The starting design is an antibody Fv directed at the HicB-like antitoxin domain-containing protein of Companilactobacillus mishanensis. Its VL lies across the target's strands and adjoining loops, while its VH reaches from the strands onto a helix. All structures and outcomes described here are computational predictions of the binding interface, not measurements.

Target: MKAVYPVTMIKCDRDYSPYYINIPDFDFSFHAENIVDAMETARQNICKRIMKLNREGKVIPKSNSIIPTTYQSDIITLIDIDTDKYLNLPEKKRFKVMF

Starting design: VH: EVKLEESGGGLVQPGGSMKLSCAASGFDFDLYAMDWVRQSPEKGLEWVAEIQFESTSKAIHYAESVKGRFTVSRDDSKSSVYLQMNSLRAEDTGIYYCSGGQHRYWGQGTLVTVSA VL: QVVLTQSPGIMSASPGEKVTITCSASSSVVKVYWFQQKPGTSPKLWIYSTSKLASGVPARFRGSGSGTSYSLTISRMEAEDAATYYCQQDFYRPHTFGGGTKLEIK

Numbering is sequential along each chain. Binder residues are marked VH or VL, and all others belong to the target. VH Tyr32 and Phe53 rest against Phe28 and Phe30 respectively, and VH Gln102 hydrogen-bonds to Ser29. VL Val30, Lys31, Asp90 and Phe91 surround Tyr20, while VL Lys52 and Arg93 form salt bridges with Asp27 and Asp15. Each candidate is built on the current lead, initially this design, and compared with it.

VH L31Y is expected to leave binding about as it is. Like the leucine, the tyrosine leans against Lys48 on the target helix, and it adds a backbone hydrogen bond to Arg49. Either side chain seems able to cover the lysine's aliphatic stem.

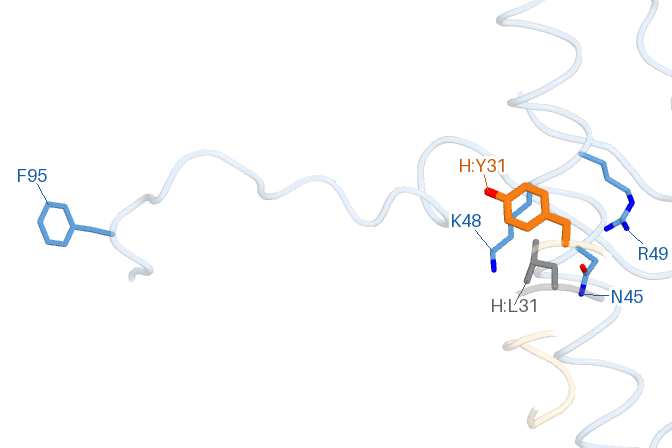
VH L31Y near target Asn45, Lys48 and Arg49, with the old side chain in gray, the new one in orange and target residues in blue. Only one of the repeated predictions is pictured each time, with dashes for its possible hydrogen bonds; the text follows the consensus of the predictions, so the two can differ.

VH Q102K greatly weakens predicted binding. The glutamine hydrogen-bonds to both the backbone and the side chain of Ser29, whereas the lysine keeps only close contact. Packing against Phe30 and Tyr20 is also reduced. An amide can both donate and accept hydrogen bonds, which probably suits this strand better than a charged donor.

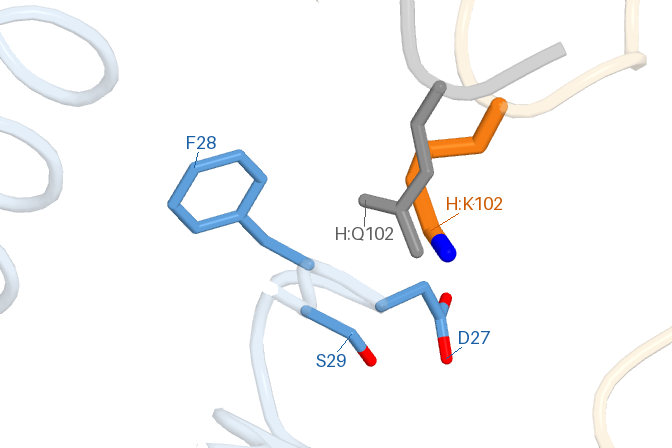
VH Q102K beside target Asp27, Phe28 and Ser29.

By the model's reckoning, VL S49L is a weaker binder than the current lead. The serine only grazes Asp27 and Tyr71. The leucine presses against Asp27, but VL Val30 and Lys31 lose Tyr71, and VH Gln102 loses a hydrogen bond to Ser29. The added bulk appears to displace more useful contacts.

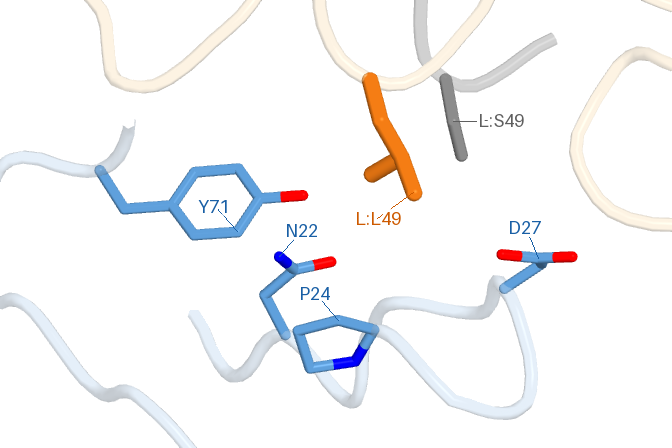
VL S49L with target Asn22, Pro24, Asp27 and Tyr71.

For VH Y32I+S55H+T56Y with VL F91L, predicted affinity falls sharply. The complex cannot be placed reliably, so the new contacts are unknown. The candidate removes the aromatic rings that meet Phe28 and Arg49 (VH Tyr32) and Ile10, Cys12 and Tyr20 (VL Phe91), and enlarges two residues near Thr41. No single substitution can be blamed.

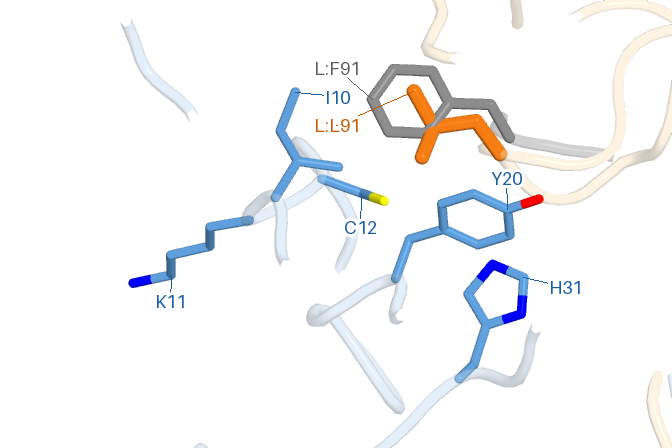
VL F91L near target Ile10, Cys12, Tyr20 and His31.

VH D28W+Q102H with VL V30S+D90L is predicted to be strongly affinity-lowering. No dependable pose emerges. The set alters the Ser29 partner and two residues around Tyr20, so it may undermine both sites at once.

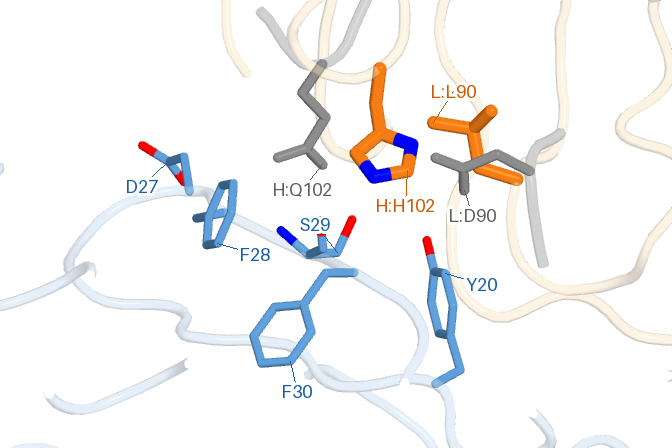
VH Q102H and VL D90L near target Tyr20 and Ser29, with the candidate laid onto the earlier design's pose.

VH D30G with VL S49T+F91Y+Y92D is expected to weaken binding severely. Its position on the target is also uncertain. VL Phe91 and Tyr92 originally cover Cys12, and making both more polar may be costly, although the effects cannot be separated.

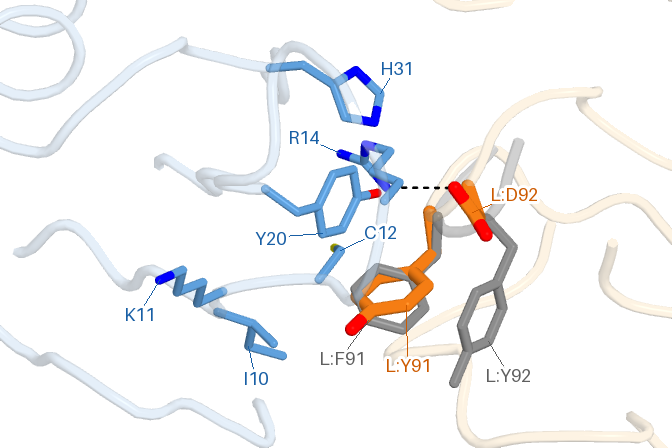
VL F91Y+Y92D near target Ile10, Cys12, Arg14 and Tyr20.

VH D30Q+L31P with VL D90R+Y92R makes modelled binding much weaker. Without a trustworthy pose, any explanation is tentative. Proline constrains the loop beside Lys48, and arginines replace both a hydrogen-bond partner of Tyr20 and a ring lying against the positively charged Arg14.

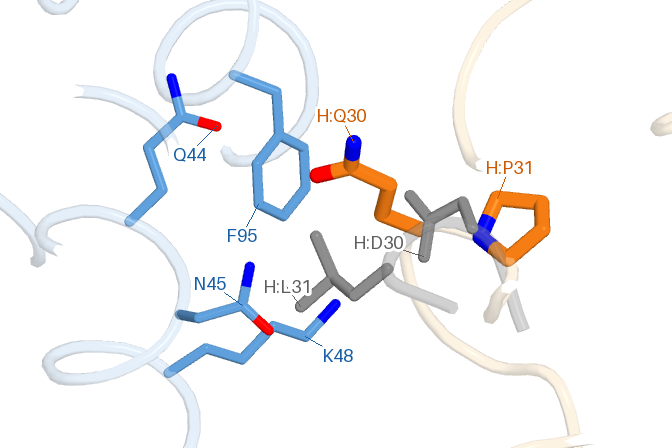
VH D30Q+L31P near target Gln44, Asn45 and Lys48, with the candidate laid onto the earlier design's pose.

The model rates VL R93Y a stronger binder than the current lead. The tyrosine gives up the salt bridge to Asp15 but hydrogen-bonds to that residue through the backbone, and it retains the packing against Asp15 and His31 and the hydrogen bond to His31. VL Tyr92 loses contact with Arg14. A rigid ring may fit this loop edge better than a flexible cation. This candidate becomes the lead.

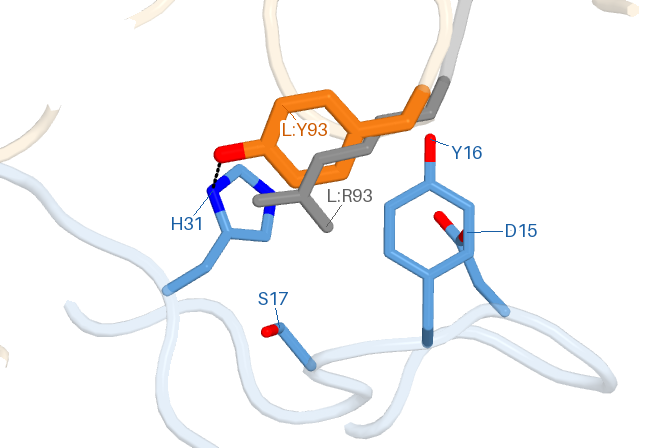
VL R93Y with target Asp15, Tyr16, Ser17 and His31.

For VH D30E+Y32D with VL Y48Q+Y93H, predicted affinity shows no real departure from the current lead. VH Glu30 loses the aspartate's salt bridge to Lys52, VL Gln48 largely withdraws from Asp27, and VL His93 keeps only the packing against His31. However, VH Asp32 replaces aromatic packing with a salt bridge to Arg49, and VH Gln102 now meets Phe28. Gains and losses may cancel, and the lead is unchanged.

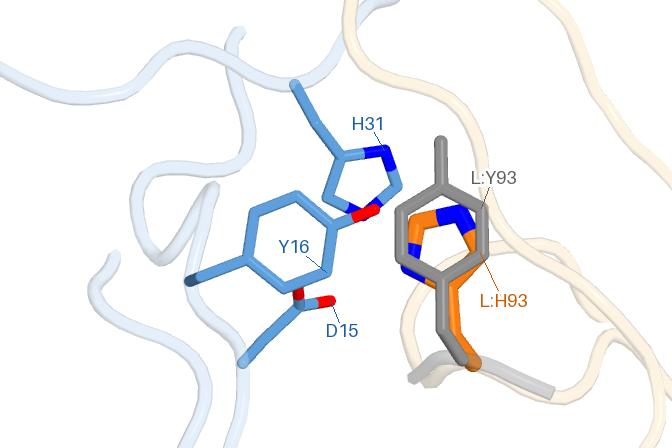
VL Y93H with target Asp15, Tyr16 and His31.

VH T56P is predicted to be affinity-enhancing. The threonine only brushes Phe30, His31 and Thr41, whereas the proline sits against Asp37 and Phe99. Neighbouring VH Ser57 gains contacts with Ala32 and Glu33, while VH Ser55 loses hydrogen bonds to Thr41 and Asn45. Proline probably holds the loop in a shape that suits the start of the helix. The substitution is carried forward.

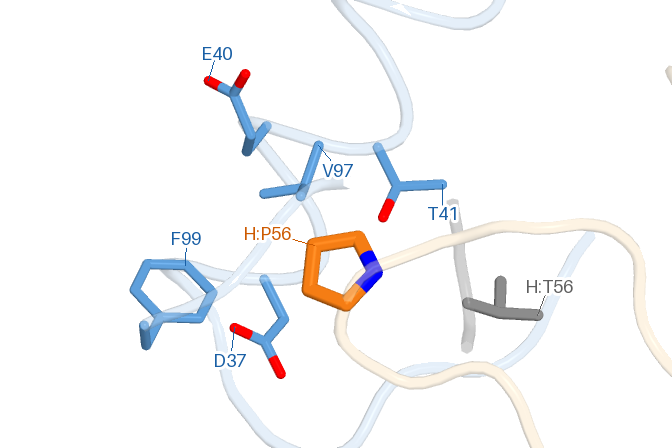
VH T56P near target Asp37, Thr41 and Phe99, with the old binder laid onto the new pose.

VH S55G is expected to make little difference to binding. The serine's contact with Thr41 disappears, and the glycine just skims Gln44. VH Ser57 shifts from Glu33 and Asp37 toward Phe30 and Thr41, apparently an even exchange. The lead keeps its serine.

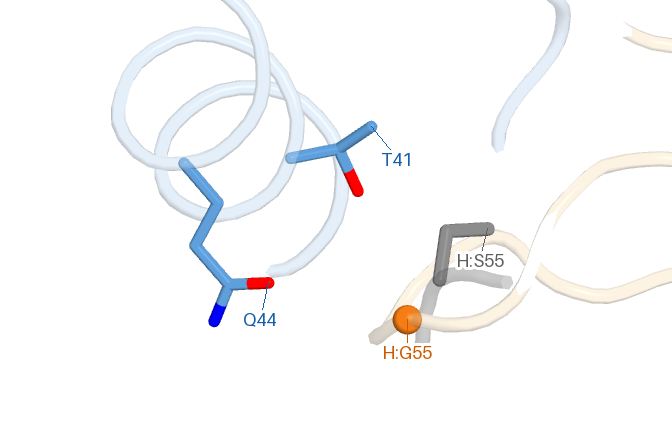
VH S55G beside target Thr41 and Gln44.

VH D30W+E54V+P56H+A59R weakens predicted binding. VH Trp30 trades the Lys52 salt bridge for packing against Lys48, and VH Val54 and Arg59 find no stable partner. VH His56 hydrogen-bonds to Asp37 but lacks the Phe99 contact, and VH Ser57 loses Ala32 and Glu33. This fits a role for the proline in shaping the loop, but does not isolate it.

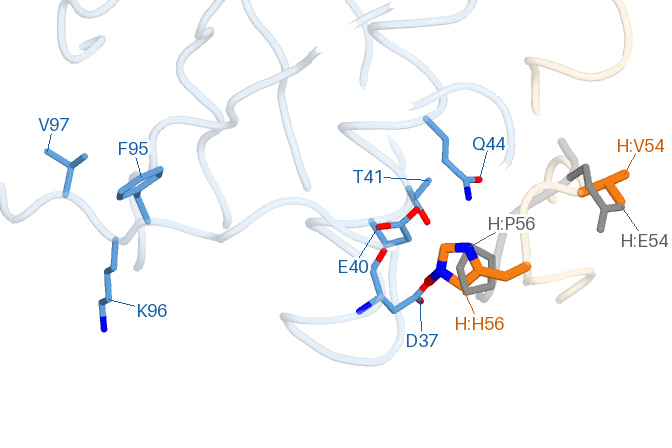
VH E54V+P56H near target Asp37, Glu40, Phe95 and Lys96.

The model places VH D28V below the current lead in binding strength. The valine still touches Lys52 but cannot form the aspartate's salt bridge. That ion pair appears to be worth more than relief from the like charge of nearby Glu56.

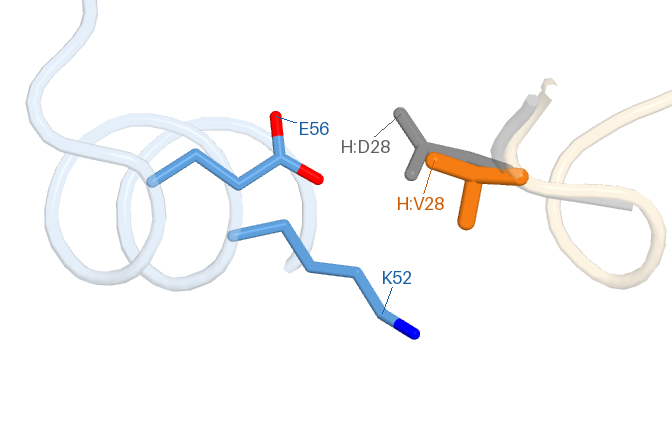
VH D28V with target Lys52 and Glu56.

For VL H95Y, predicted affinity is essentially level with the current lead. Both rings only skirt His31. Hydrogen bonds from VL Phe91 and Tyr93 to His31 are lost at no evident cost, which the contacts do not explain. The substitution is not adopted here.

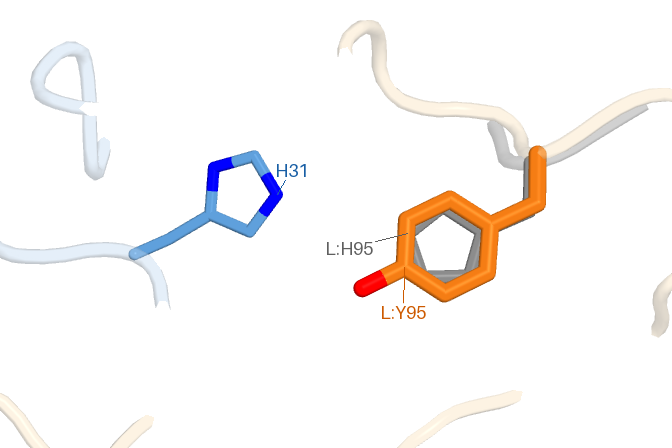
VL H95Y beside target His31.

VL F91N is predicted to be roughly affinity-preserving. The asparagine loses the ring's contacts with Ile10 and Cys12 but stays against Tyr20 and keeps the backbone hydrogen bond to His31. The hydrophobic ring therefore seems less important than its broad contact suggests. The lead retains it.

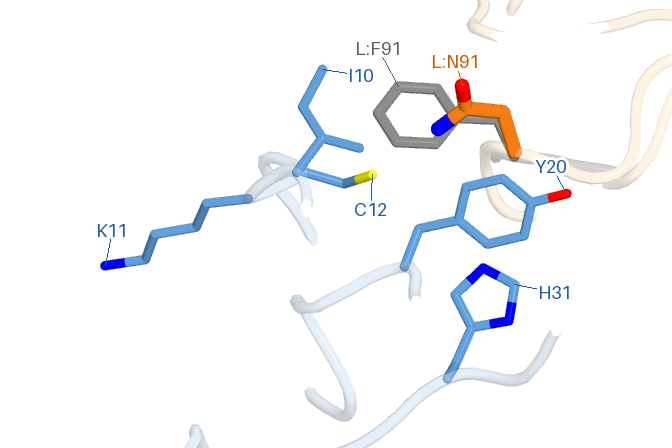
VL F91N with target Ile10, Cys12, Tyr20 and His31.

VH Q52S+S55G with VL S49G+H95Y is expected to improve binding. None of the new residues makes substantial contact, and VL Gly49 gives up a hydrogen bond to Tyr71. Instead, VH Pro56 gains Gln44, and VH Ser57 leaves Glu33 and Asp37 to hydrogen-bond with Thr41. Smaller side chains may let the loops settle closer. VH S55G and VL H95Y are each neutral alone, so the gain may come from the other two or from the combination. All four enter the lead.

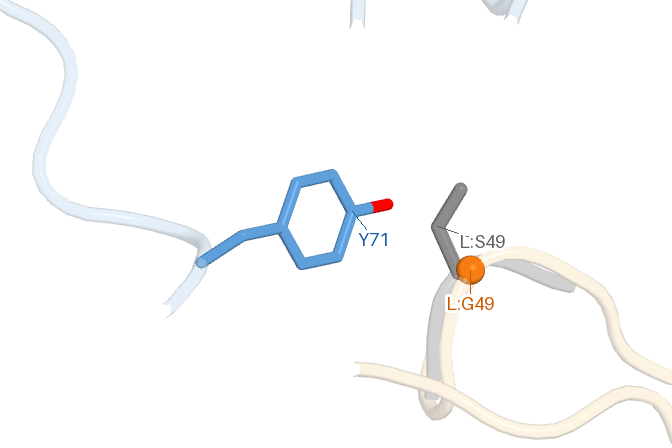
VL S49G beside target Tyr71.

VL D90T lowers modelled binding strength. The threonine keeps the backbone hydrogen bond to His31 but loses the aspartate's packing and hydrogen bond with Tyr20. Although VL Lys31 picks up a bond to Tyr20, it and VL Val30 lose Tyr71, and VH Gln102 loses a bond to Ser29. The carboxylate probably helps to organise this whole region.

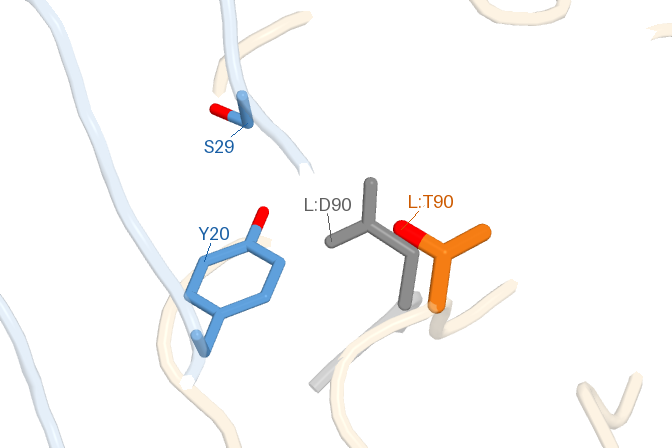
VL D90T with target Tyr20 and Ser29.

By the model's estimate, VL S28A binds about as well as the current lead. The serine's hydrogen bond to Gln72 is lost, as is the contact between VL Tyr93 and Tyr16. The bond to Gln72 is peripheral and probably competes with water. The lead is unchanged.

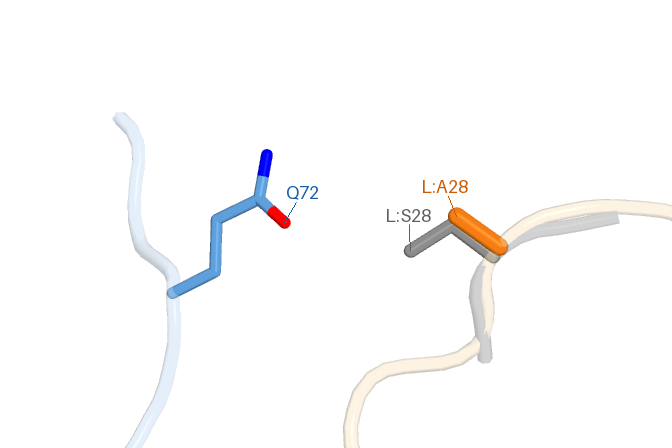
VL S28A beside target Gln72.

The best design overall carries VH Q52S+S55G+T56P and VL S49G+R93Y+H95Y. It has a confidently modelled interface and is predicted to bind far better than the starting design.

Final design: VH: EVKLEESGGGLVQPGGSMKLSCAASGFDFDLYAMDWVRQSPEKGLEWVAEISFEGPSKAIHYAESVKGRFTVSRDDSKSSVYLQMNSLRAEDTGIYYCSGGQHRYWGQGTLVTVSA VL: QVVLTQSPGIMSASPGEKVTITCSASSSVVKVYWFQQKPGTSPKLWIYGTSKLASGVPARFRGSGSGTSYSLTISRMEAEDAATYYCQQDFYYPYTFGGGTKLEIK

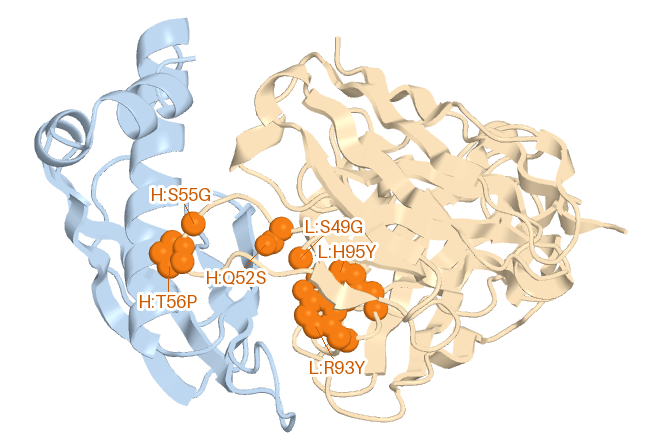
The whole final complex, with the target in pale blue, the binder in pale orange and side chains that differ from the start as orange spheres.

On the target's strands, the predictions favor precise polar contacts: an amide at VH 102 for Ser29 and a carboxylate at VL 90 for Tyr20, supported by VL Val30 and Lys31 against Tyr20 and Tyr71. Along the helix, they favor an acidic residue at VH 28 for Lys52 and proline at VH 56, with VH Ser57 bonding to Thr41. Tyrosine is preferred to arginine at VL 93, beside Tyr16 and His31. VH Tyr32 and Phe53 cover Phe28 and Phe30, although aspartate at VH 32 is tolerated in one combination, where it pairs with Arg49. VH 31 and VL 28, 91 and 95 each accept the alternative tried alone. The predictions argue against lysine at VH 102, bulk at VL 49 and loss of the carboxylates at VH 28 or VL 90, and they suggest caution in replacing several contact residues at once.